A methionine in a loop is the landmark of this site on the target, a cyclic nucleotide-binding domain-containing protein from Sphingobacteriaceae. The starting nanobody (VHH) rested its framework and CDR2 against that side chain, while CDR3 reached the neighbouring strands. All structures and binding outcomes here were predicted by computer, not measured.

Target: MIPTAILLEKGASSLHADIGEILFHEDSMATFYYQLLSGRVRLSNFLSDGREVLHNVICANEGFGEVAILDNGVYTVTAITDSSCTLLKISSKKFIEIIHEYGNLHRLVSQKMARELHFKLFMIKLIYNRSPEEILSNLIQKLNESKRLVCQECNRLMLTRQQLANMTGLRVETIIRTMKQMDKEDKLNIIRGKVFVPADGIID

Starting nanobody: EVQLVESGGGLVQPGRSLTLSCAASGFTISGKPMGWYRQAPGKQRELVAAINDYRTHYADSVKGRFTISRDNAKNSIYLQMNSLRPEDTALYYCAALDDDENKLYWGQGTQVTVSS

Structure prediction before any mutation:
């Protein structure tokens, strides 16, 4: 993403946040760009009954908040820490100055947004008219192929059953049952509650 | 020093209109996002309207009734509130971004009370 040295030079400030802190609310002014140094951040909407719609989990060295800034609008999701986090925070104006000054950084931000859009299009197509097992196996395979939210050393899936439910719209009970079936079929391995993707991927 | 001073609040009957003003000093508002937030007792602060050089934004609950505007020459923003309802009762705050401190500044607020 944007080099931390450039962010600091342009006046970014350091921020520490405990798990469960809201960094910005959906429908608030898009005033800051954030870059995660350590930890995890969820980008979600919340329905009127409190149910979470999980769009993305932001990992270390990734940025967020830029979509609303670039659209000259408001934040369209709520950002919530999913662990203890250390972040850099910079104003929308300074962020725009950086990407105008450094054309290669503008290109990197645009490419990140394009990848995120492609994932959303994949998710929309995936959740239509498919069985829960098809949804989960294709989602997990996509994450594994893109090297996102799957540990590259041990192949552990870095999403909880509840987060998978929030991402797919399936009930958590359905996720749990379906993953147990996939474990029995050797499509994934469940060891002490932890989910691992087989070394040669999920399925044929 | 950045200062935001709201004015124009008061007690009004349902269906009436009110105009809020926010005068900024210590920075120039041109080219910067600014907005009006409100907080009713026991509720979280919520964005009512926002303005930048490209567009305006309104909360669904006020769309069509409220209008935000900017006067760069007076370094001020305004909120025209028409067809006021009891649920619009709240403390209204002006907000502005301070680029140098990476901080959203708030005014002291002006009370709007809509009651018969």
């Amino acid at each position: 993403m944007i080099p931390t040295a450039i962010l600091l030079e342009k006046g970014a400030s350091s921020l520490h946040a405990d798990i469960g802190e809201i960094l910005f609310h959906e429908d608030s002014m898009a005033t800051f760009y954030y870059q995660l140094l350590s930890g995890r951040v969820r980008l979600s909407n919340f329905l009127s009954d409190g149910r979470e719609v999980l769009h993305n989990v932001i990992c270390a060295n990734e940025g967020f908040g830029e979509v609303a800034i670039l659209d000259n609008g408001v934040y369209t999701v709520t950002a919530i820490t999913d662990s203890s986090c250390t972040l850099l925070k910079i104003s929308s104006k300074k962020f725009i100055e950086i990407i105008h000054e450094y054309g290669n950084l503008h290109r990197l931000v645009s490419q990140k947004m394009a990848r995120e859009l492609h994932f959303k299009l994949f998710m929309i197509k995936l959740i239509y008219n498919r069985s829960p097992e098809e949804i989960l196996s294709n989602l997990i395979q996509k994450l594994n192929e893109s090297k996102r939210l799957v540990c590259q050393e041990c192949n552990r899936l870095m999403l909880t059953r509840q987060q998978l439910a929030n991402m797919t719209g399936l009930r958590v009970e359905t996720i749990i049952r379906t993953m147990k079936q996939m474990d029995k079929e050797d499509k994934l391995n469940i060891i002490r509650g932890k989910v691992f993707v087989p070394a040669d991927g999920i399925i044929d | 020093e950045v200062q935001l001073v709201e004015s124009g609040g008061g007690l009004v009957q349902p269906g009436r209109s009110l105009t809020l003003s926010c005068a900024a000093s210590g920075f120039t508002i041109s080219g910067k996002p600014m907005g009006w937030y409100r907080q009713a007792p026991g509720k979280q602060r919520e964005l009512v309207a926002a303005i930048n050089d490209y567009r305006t934004h309104y909360a669904d609950s006020v769309k069509g009734r409220f209008t935000i505007s900017r006067d760069n020459a007076k370094n001020s923003i305004y909120l025209q509130m028409n067809s006021l309802r009891p649920e619009d009762t709240a403390l209204y705050y002006c907000a502005a971004l301070d680029d140098d401190e990476n901080k959203l500044y708030w005014g002291q607020g002006t009370q709007v009370t809509v009651s018969s």

Numbering runs sequentially along each chain and follows no antibody scheme. Every mutation is in the binder, and "the parent" means the best design at that point.

The first candidate was D100E, at a CDR3 aspartate with no lasting contact to the target. Its predicted affinity stayed about level with the parent's, so it was not kept. The glutamate found no steady partner either, which probably explains why the extra length made little difference.

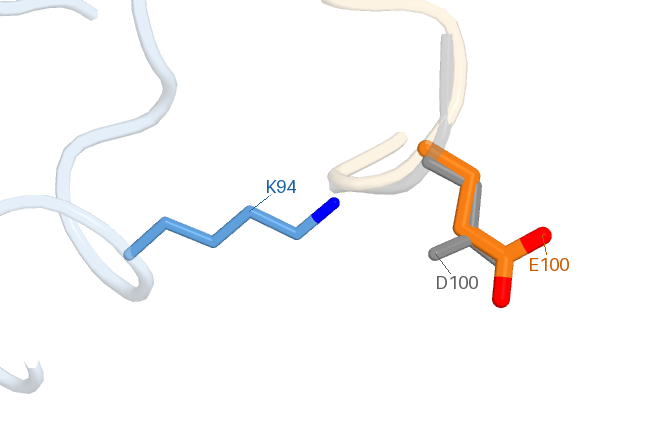
D100E is shown with target K94, with the old side chain in gray, the new one in orange and the target in blue. Each close-up shows one of several predicted models, with close polar atoms joined by dashes; only those that persist from model to model count as bonds in the text.

N102D changed a CDR3 asparagine that hydrogen-bonded to target S13 and the backbone of target G11, K89 and S91, while its own backbone also bonded to K89. Honestly, the mutant looked like a big step backward in the prediction. No reliable binding pose emerged. Aspartate has nearly the same shape but lacks the amide NH2, so it presumably could not donate hydrogen bonds to backbone carbonyls.

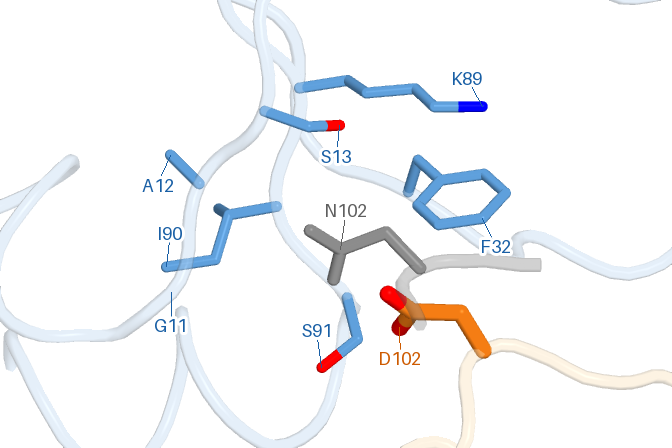
N102D is shown with target G11, S13, K89 and S91.

A50F+R55K+L97H+N102M altered that asparagine along with A50, which lay against target M29, and L97, which rested on target T31, F32 and S91. Binder R55, in CDR2, had a salt bridge to target D71 and a hydrogen bond to the backbone of target N72. The short version: far worse predicted binding. The model could not place this binder with confidence. Losing the asparagine's amide is a plausible cause, but any of the mutations could have contributed.

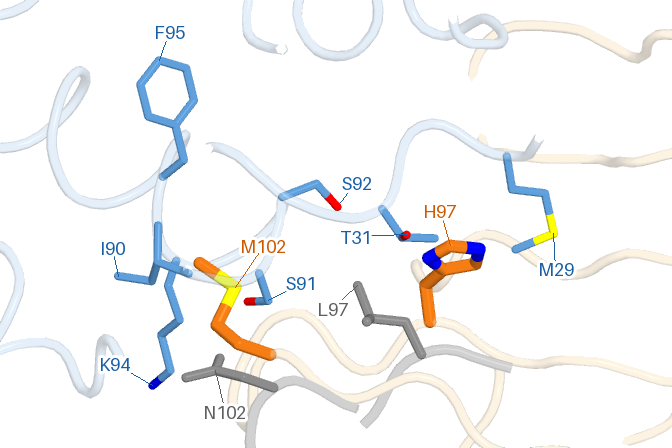
N102M and L97H are overlaid on the parent's pose, with target M29, T31, I90 and S91.

Next came Y54L+D99T+N102E+K103H. Besides N102, it replaced Y54, which leaned on target N72, and K103, which grazed target F32. Binder D99 had hydrogen-bonded to target S91 and sat against both it and target K93. Relative to the parent, the set made a much poorer predicted binder, with no dependable pose. Glutamate at 102 also lacks a side-chain donor, although its share of the loss cannot be separated out.

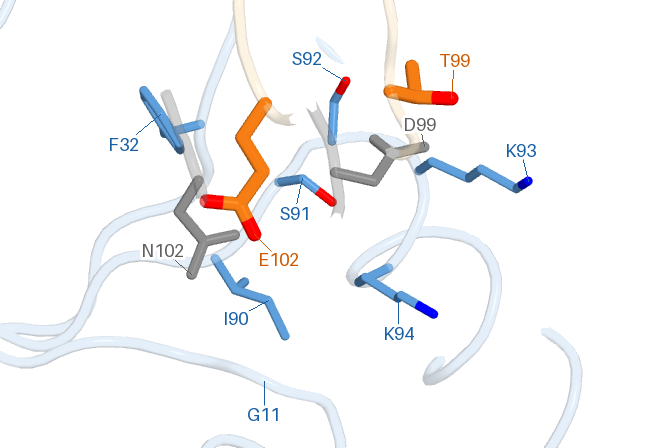
N102E and D99T appear with target G11, I90, S91 and K93.

L104F enlarged a CDR3 leucine that only brushed target M29, T31 and F32. When it was introduced, the modelled complex was far weaker, and its geometry was uncertain. A rigid ring may not have fitted the space, but the leucine's light contacts do not explain so large an effect.

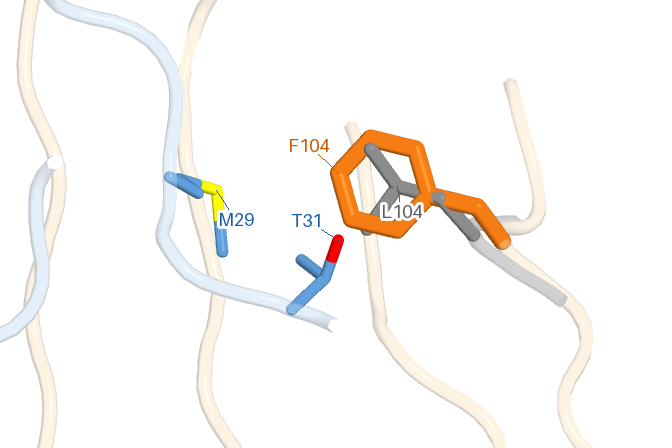
L104F is shown with target M29 and T31.

P33Q+Y54D+D100E+K103E spanned all three CDRs. P33 had skimmed target M29 and S92, Y54 lay on target N72, D100 had no steady partner, and K103 grazed target F32. This variant's predicted affinity rose above the parent's, and it became the new parent.

Q33 now pressed against target M29 and hydrogen-bonded to target S92, while E100 formed a salt bridge with target K94. D54 made no lasting contact, and E103 still only grazed target F32. There were costs: binder N52 lost its bond to the target N72 backbone, R55 its salt bridge to target D71, and L97 its contact with target S91. The new contacts probably outweighed these, but no single mutation can take the credit, and D100E alone had been neutral.

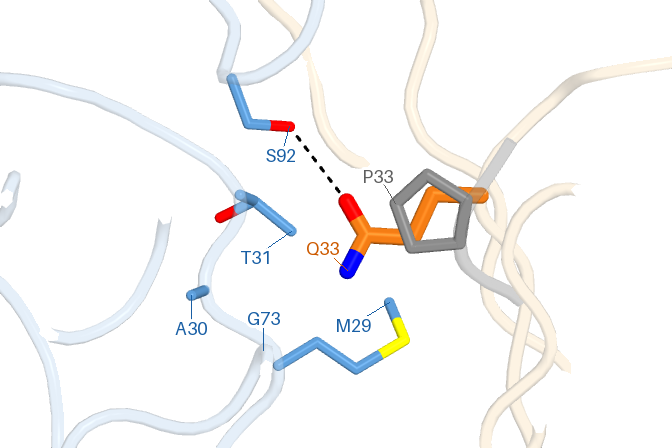
P33Q is shown with target M29, A30, T31 and S92.

D99Q replaced the CDR3 aspartate that bonded to target S91 and lay against target K93. The modelled mutant looked like a major step backward, and no convincing pose was found. Glutamine is longer and neutral, so it may have spoiled both the hydrogen-bond geometry and the attraction to the lysine.

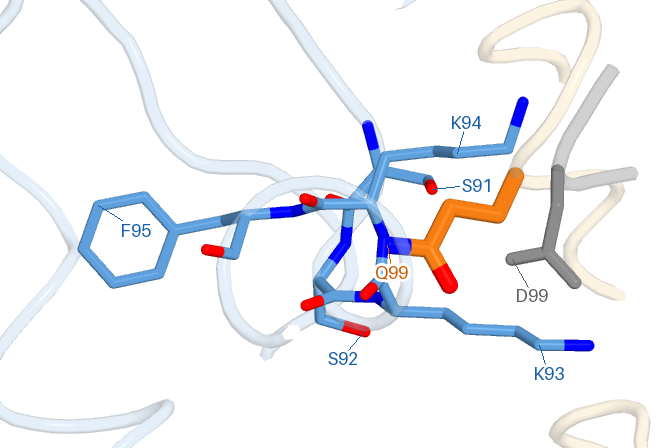
D99Q is overlaid on the parent's pose, with target S91, K93 and K94.

In H57Y+E100Q+N102T+E103L, the old histidine had rested on target V74, E100 had paired with target K94, and E103 had brushed target F32. N102 had bonded to target G11, S13, K89 and S91. In short, binding was predicted to be much worse. The new contacts could not be read reliably. Removing the salt bridge and the asparagine's amide together is a likely explanation, though neither was isolated here.

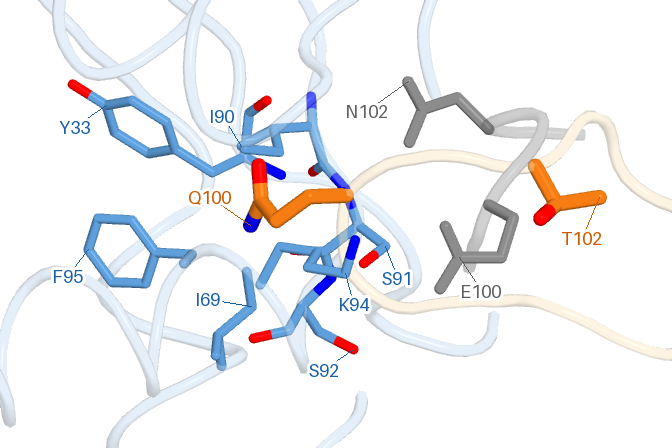
N102T and E100Q are overlaid on the parent's pose, with target I90, S91 and K94.

D99T was then tried alone, at the aspartate beside target S91 and K93. Relative to the parent, it made the nanobody a far poorer binder in the model, with no trustworthy placement. Threonine is short and can hydrogen-bond, which suggests that polarity was not enough and that the carboxylate's charge or shape mattered.

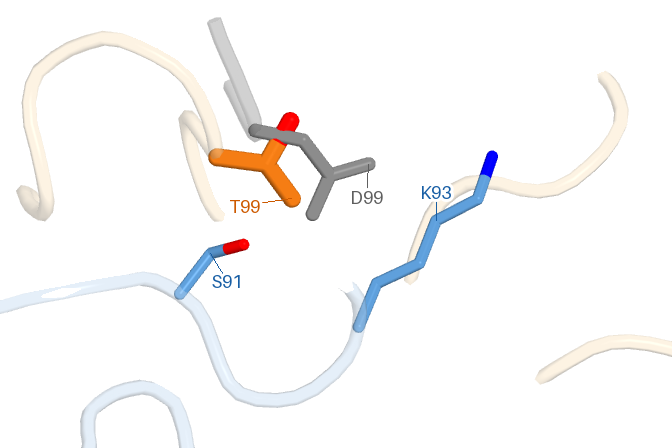
D99T is overlaid on the parent's pose, with target S91 and K93.

K32Q changed a CDR1 lysine that sat close to another positive charge, target K93. With it introduced, the predicted complex was tighter, and the mutation was carried forward. Q32 made no steady contact, so relief of charge repulsion is the likely reason. Elsewhere, binder L97 regained target S91. Binder N102 settled against target I90 and bonded to the backbone of target K89, giving up the bond from its own backbone to that residue.

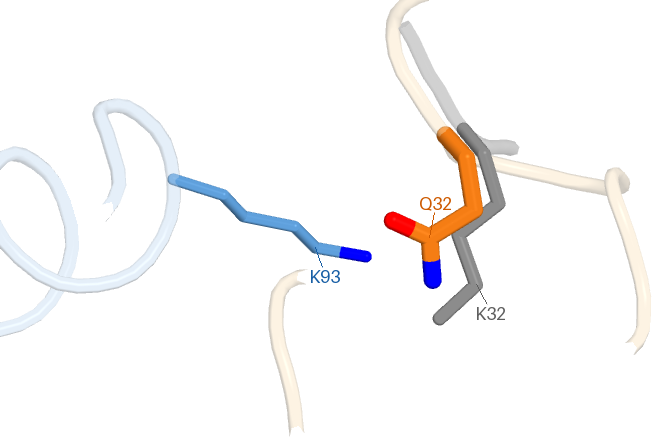
K32Q is shown with target K93.

A50Y+R55N+L97Q+D99W followed. In this parent, A50 touched target M29, R55 lay against target N72, L97 covered target T31, F32 and S91, and D99 engaged target S91 and K93. The variant's computed affinity sank far below the parent's, and it had no well-defined pose. Loss of the aspartate fits the earlier results at 99, but the other mutations may also have hurt.

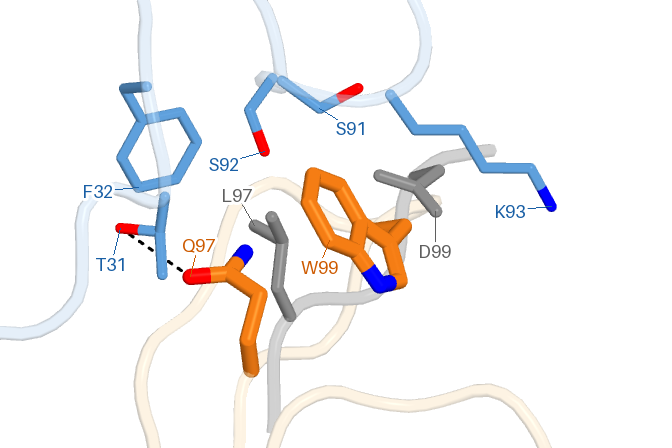
L97Q and D99W appear with target T31, F32, S91 and K93.

M34V shortened a CDR1 methionine that made only glancing contact with target M29. This mutant looked like an improvement in the prediction and became the parent. The valine touched M29 just as lightly, so the contacts do not explain the gain. This position usually points into the nanobody's core, and an effect on how CDR1 sits is one guess.

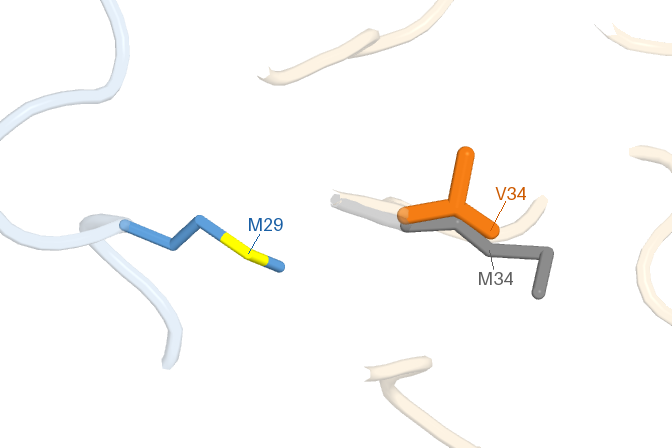
M34V is shown with target M29.

D99Y put an aromatic ring in place of the aspartate that engaged target S91 and K93. The short version: much worse binding was predicted. The tyrosine still lay against target K93 but no longer touched or bonded to target S91. Binder Q33 also lost a hydrogen bond it had by then made to the backbone of target A30. Contact with the lysine apparently could not substitute for a small, well-placed carboxylate.

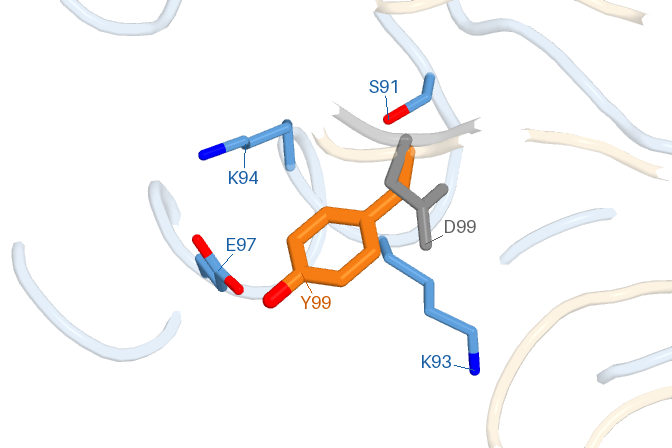
D99Y is shown with target S91, K93, K94 and E97.

L97K replaced the CDR3 leucine resting on target T31, F32 and S91. Compared with the parent, it was predicted to be a much poorer binder, and the model found no credible docking. A lysine here would probably have partly buried a charge on an uncharged patch, not far from target K93.

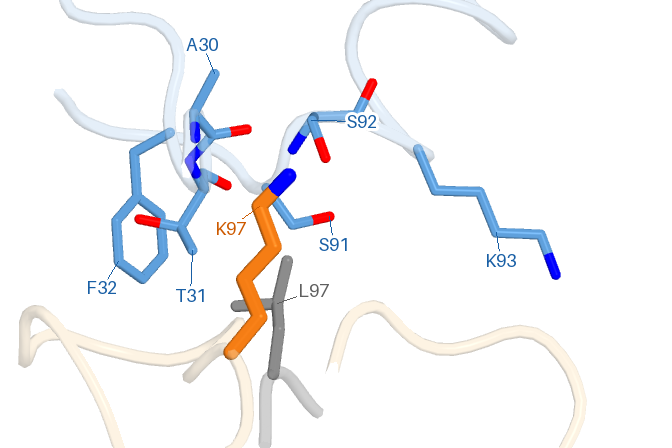
L97K is overlaid on the parent's pose, with target T31, F32, S91 and K93.

G35L added a side chain at a CDR1 glycine that scarcely reached target M29. When it was introduced, the computed complex was far weaker. The leucine did pack against target M29, and the backbone of binder N102 regained a bond to target K89. However, framework Y37 lost its packing against target M29, framework L47 came off target D27, and Q33 lost its bond to the target A30 backbone. The glycine probably left room for the target's methionine, and filling that room displaced the surrounding contacts.

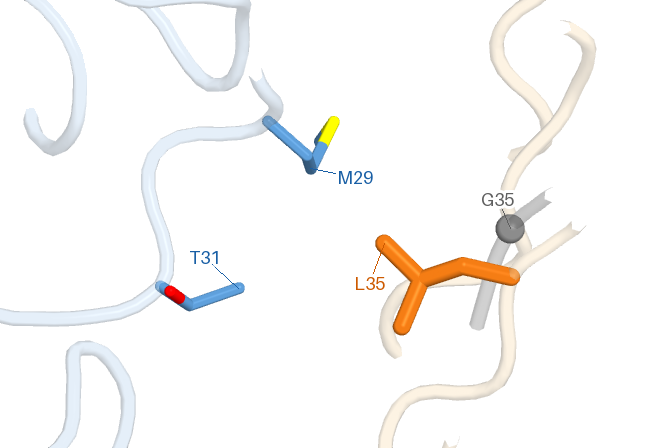
G35L is shown with target M29 and T31.

The best design overall was K32Q+P33Q+M34V+Y54D+D100E+K103E. It was predicted to bind far better than the starting nanobody, with a confidently modelled interface.

Final sequence: EVQLVESGGGLVQPGRSLTLSCAASGFTISGQQVGWYRQAPGKQRELVAAINDDRTHYADSVKGRFTISRDNAKNSIYLQMNSLRPEDTALYYCAALDDEENELYWGQGTQVTVSS

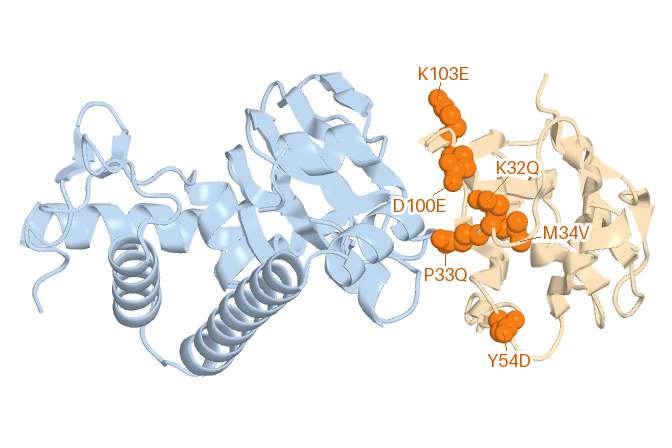
The whole final complex is shown with the target in pale blue, the binder in pale orange and the side chains that differ from the start as orange spheres.

Against this target, the predictions favored a binder that surrounds target M29 without crowding it. Binder Q33, Y37 and L47 lined that methionine, with Q33 and Y37 also bonding to the backbone of its loop, and G35 apparently left it space. Binder L97 and L104 covered target T31 and F32, and leucine was preferred over lysine at 97 and phenylalanine at 104. In CDR2, H57 rested on target V74 and R55 bonded to the backbone of target D71, though neither was tested alone.

On the polar side, the predictions favored asparagine at binder 102, bonding to target S13 and the backbone of target K89 and S91, and aspartate at binder 99, against target S91 and K93. Near target K93 and K94 they favored neutral or acidic binder residues, such as Q32 and E100, although E100 was kept only as part of a group. Valine was preferred to methionine at binder 34 for reasons that stayed unclear. By these predictions, the things to avoid are positive charge near the target's K93, extra bulk at binder 35 or 104, and replacing binder D99 or N102, even with residues that look similar.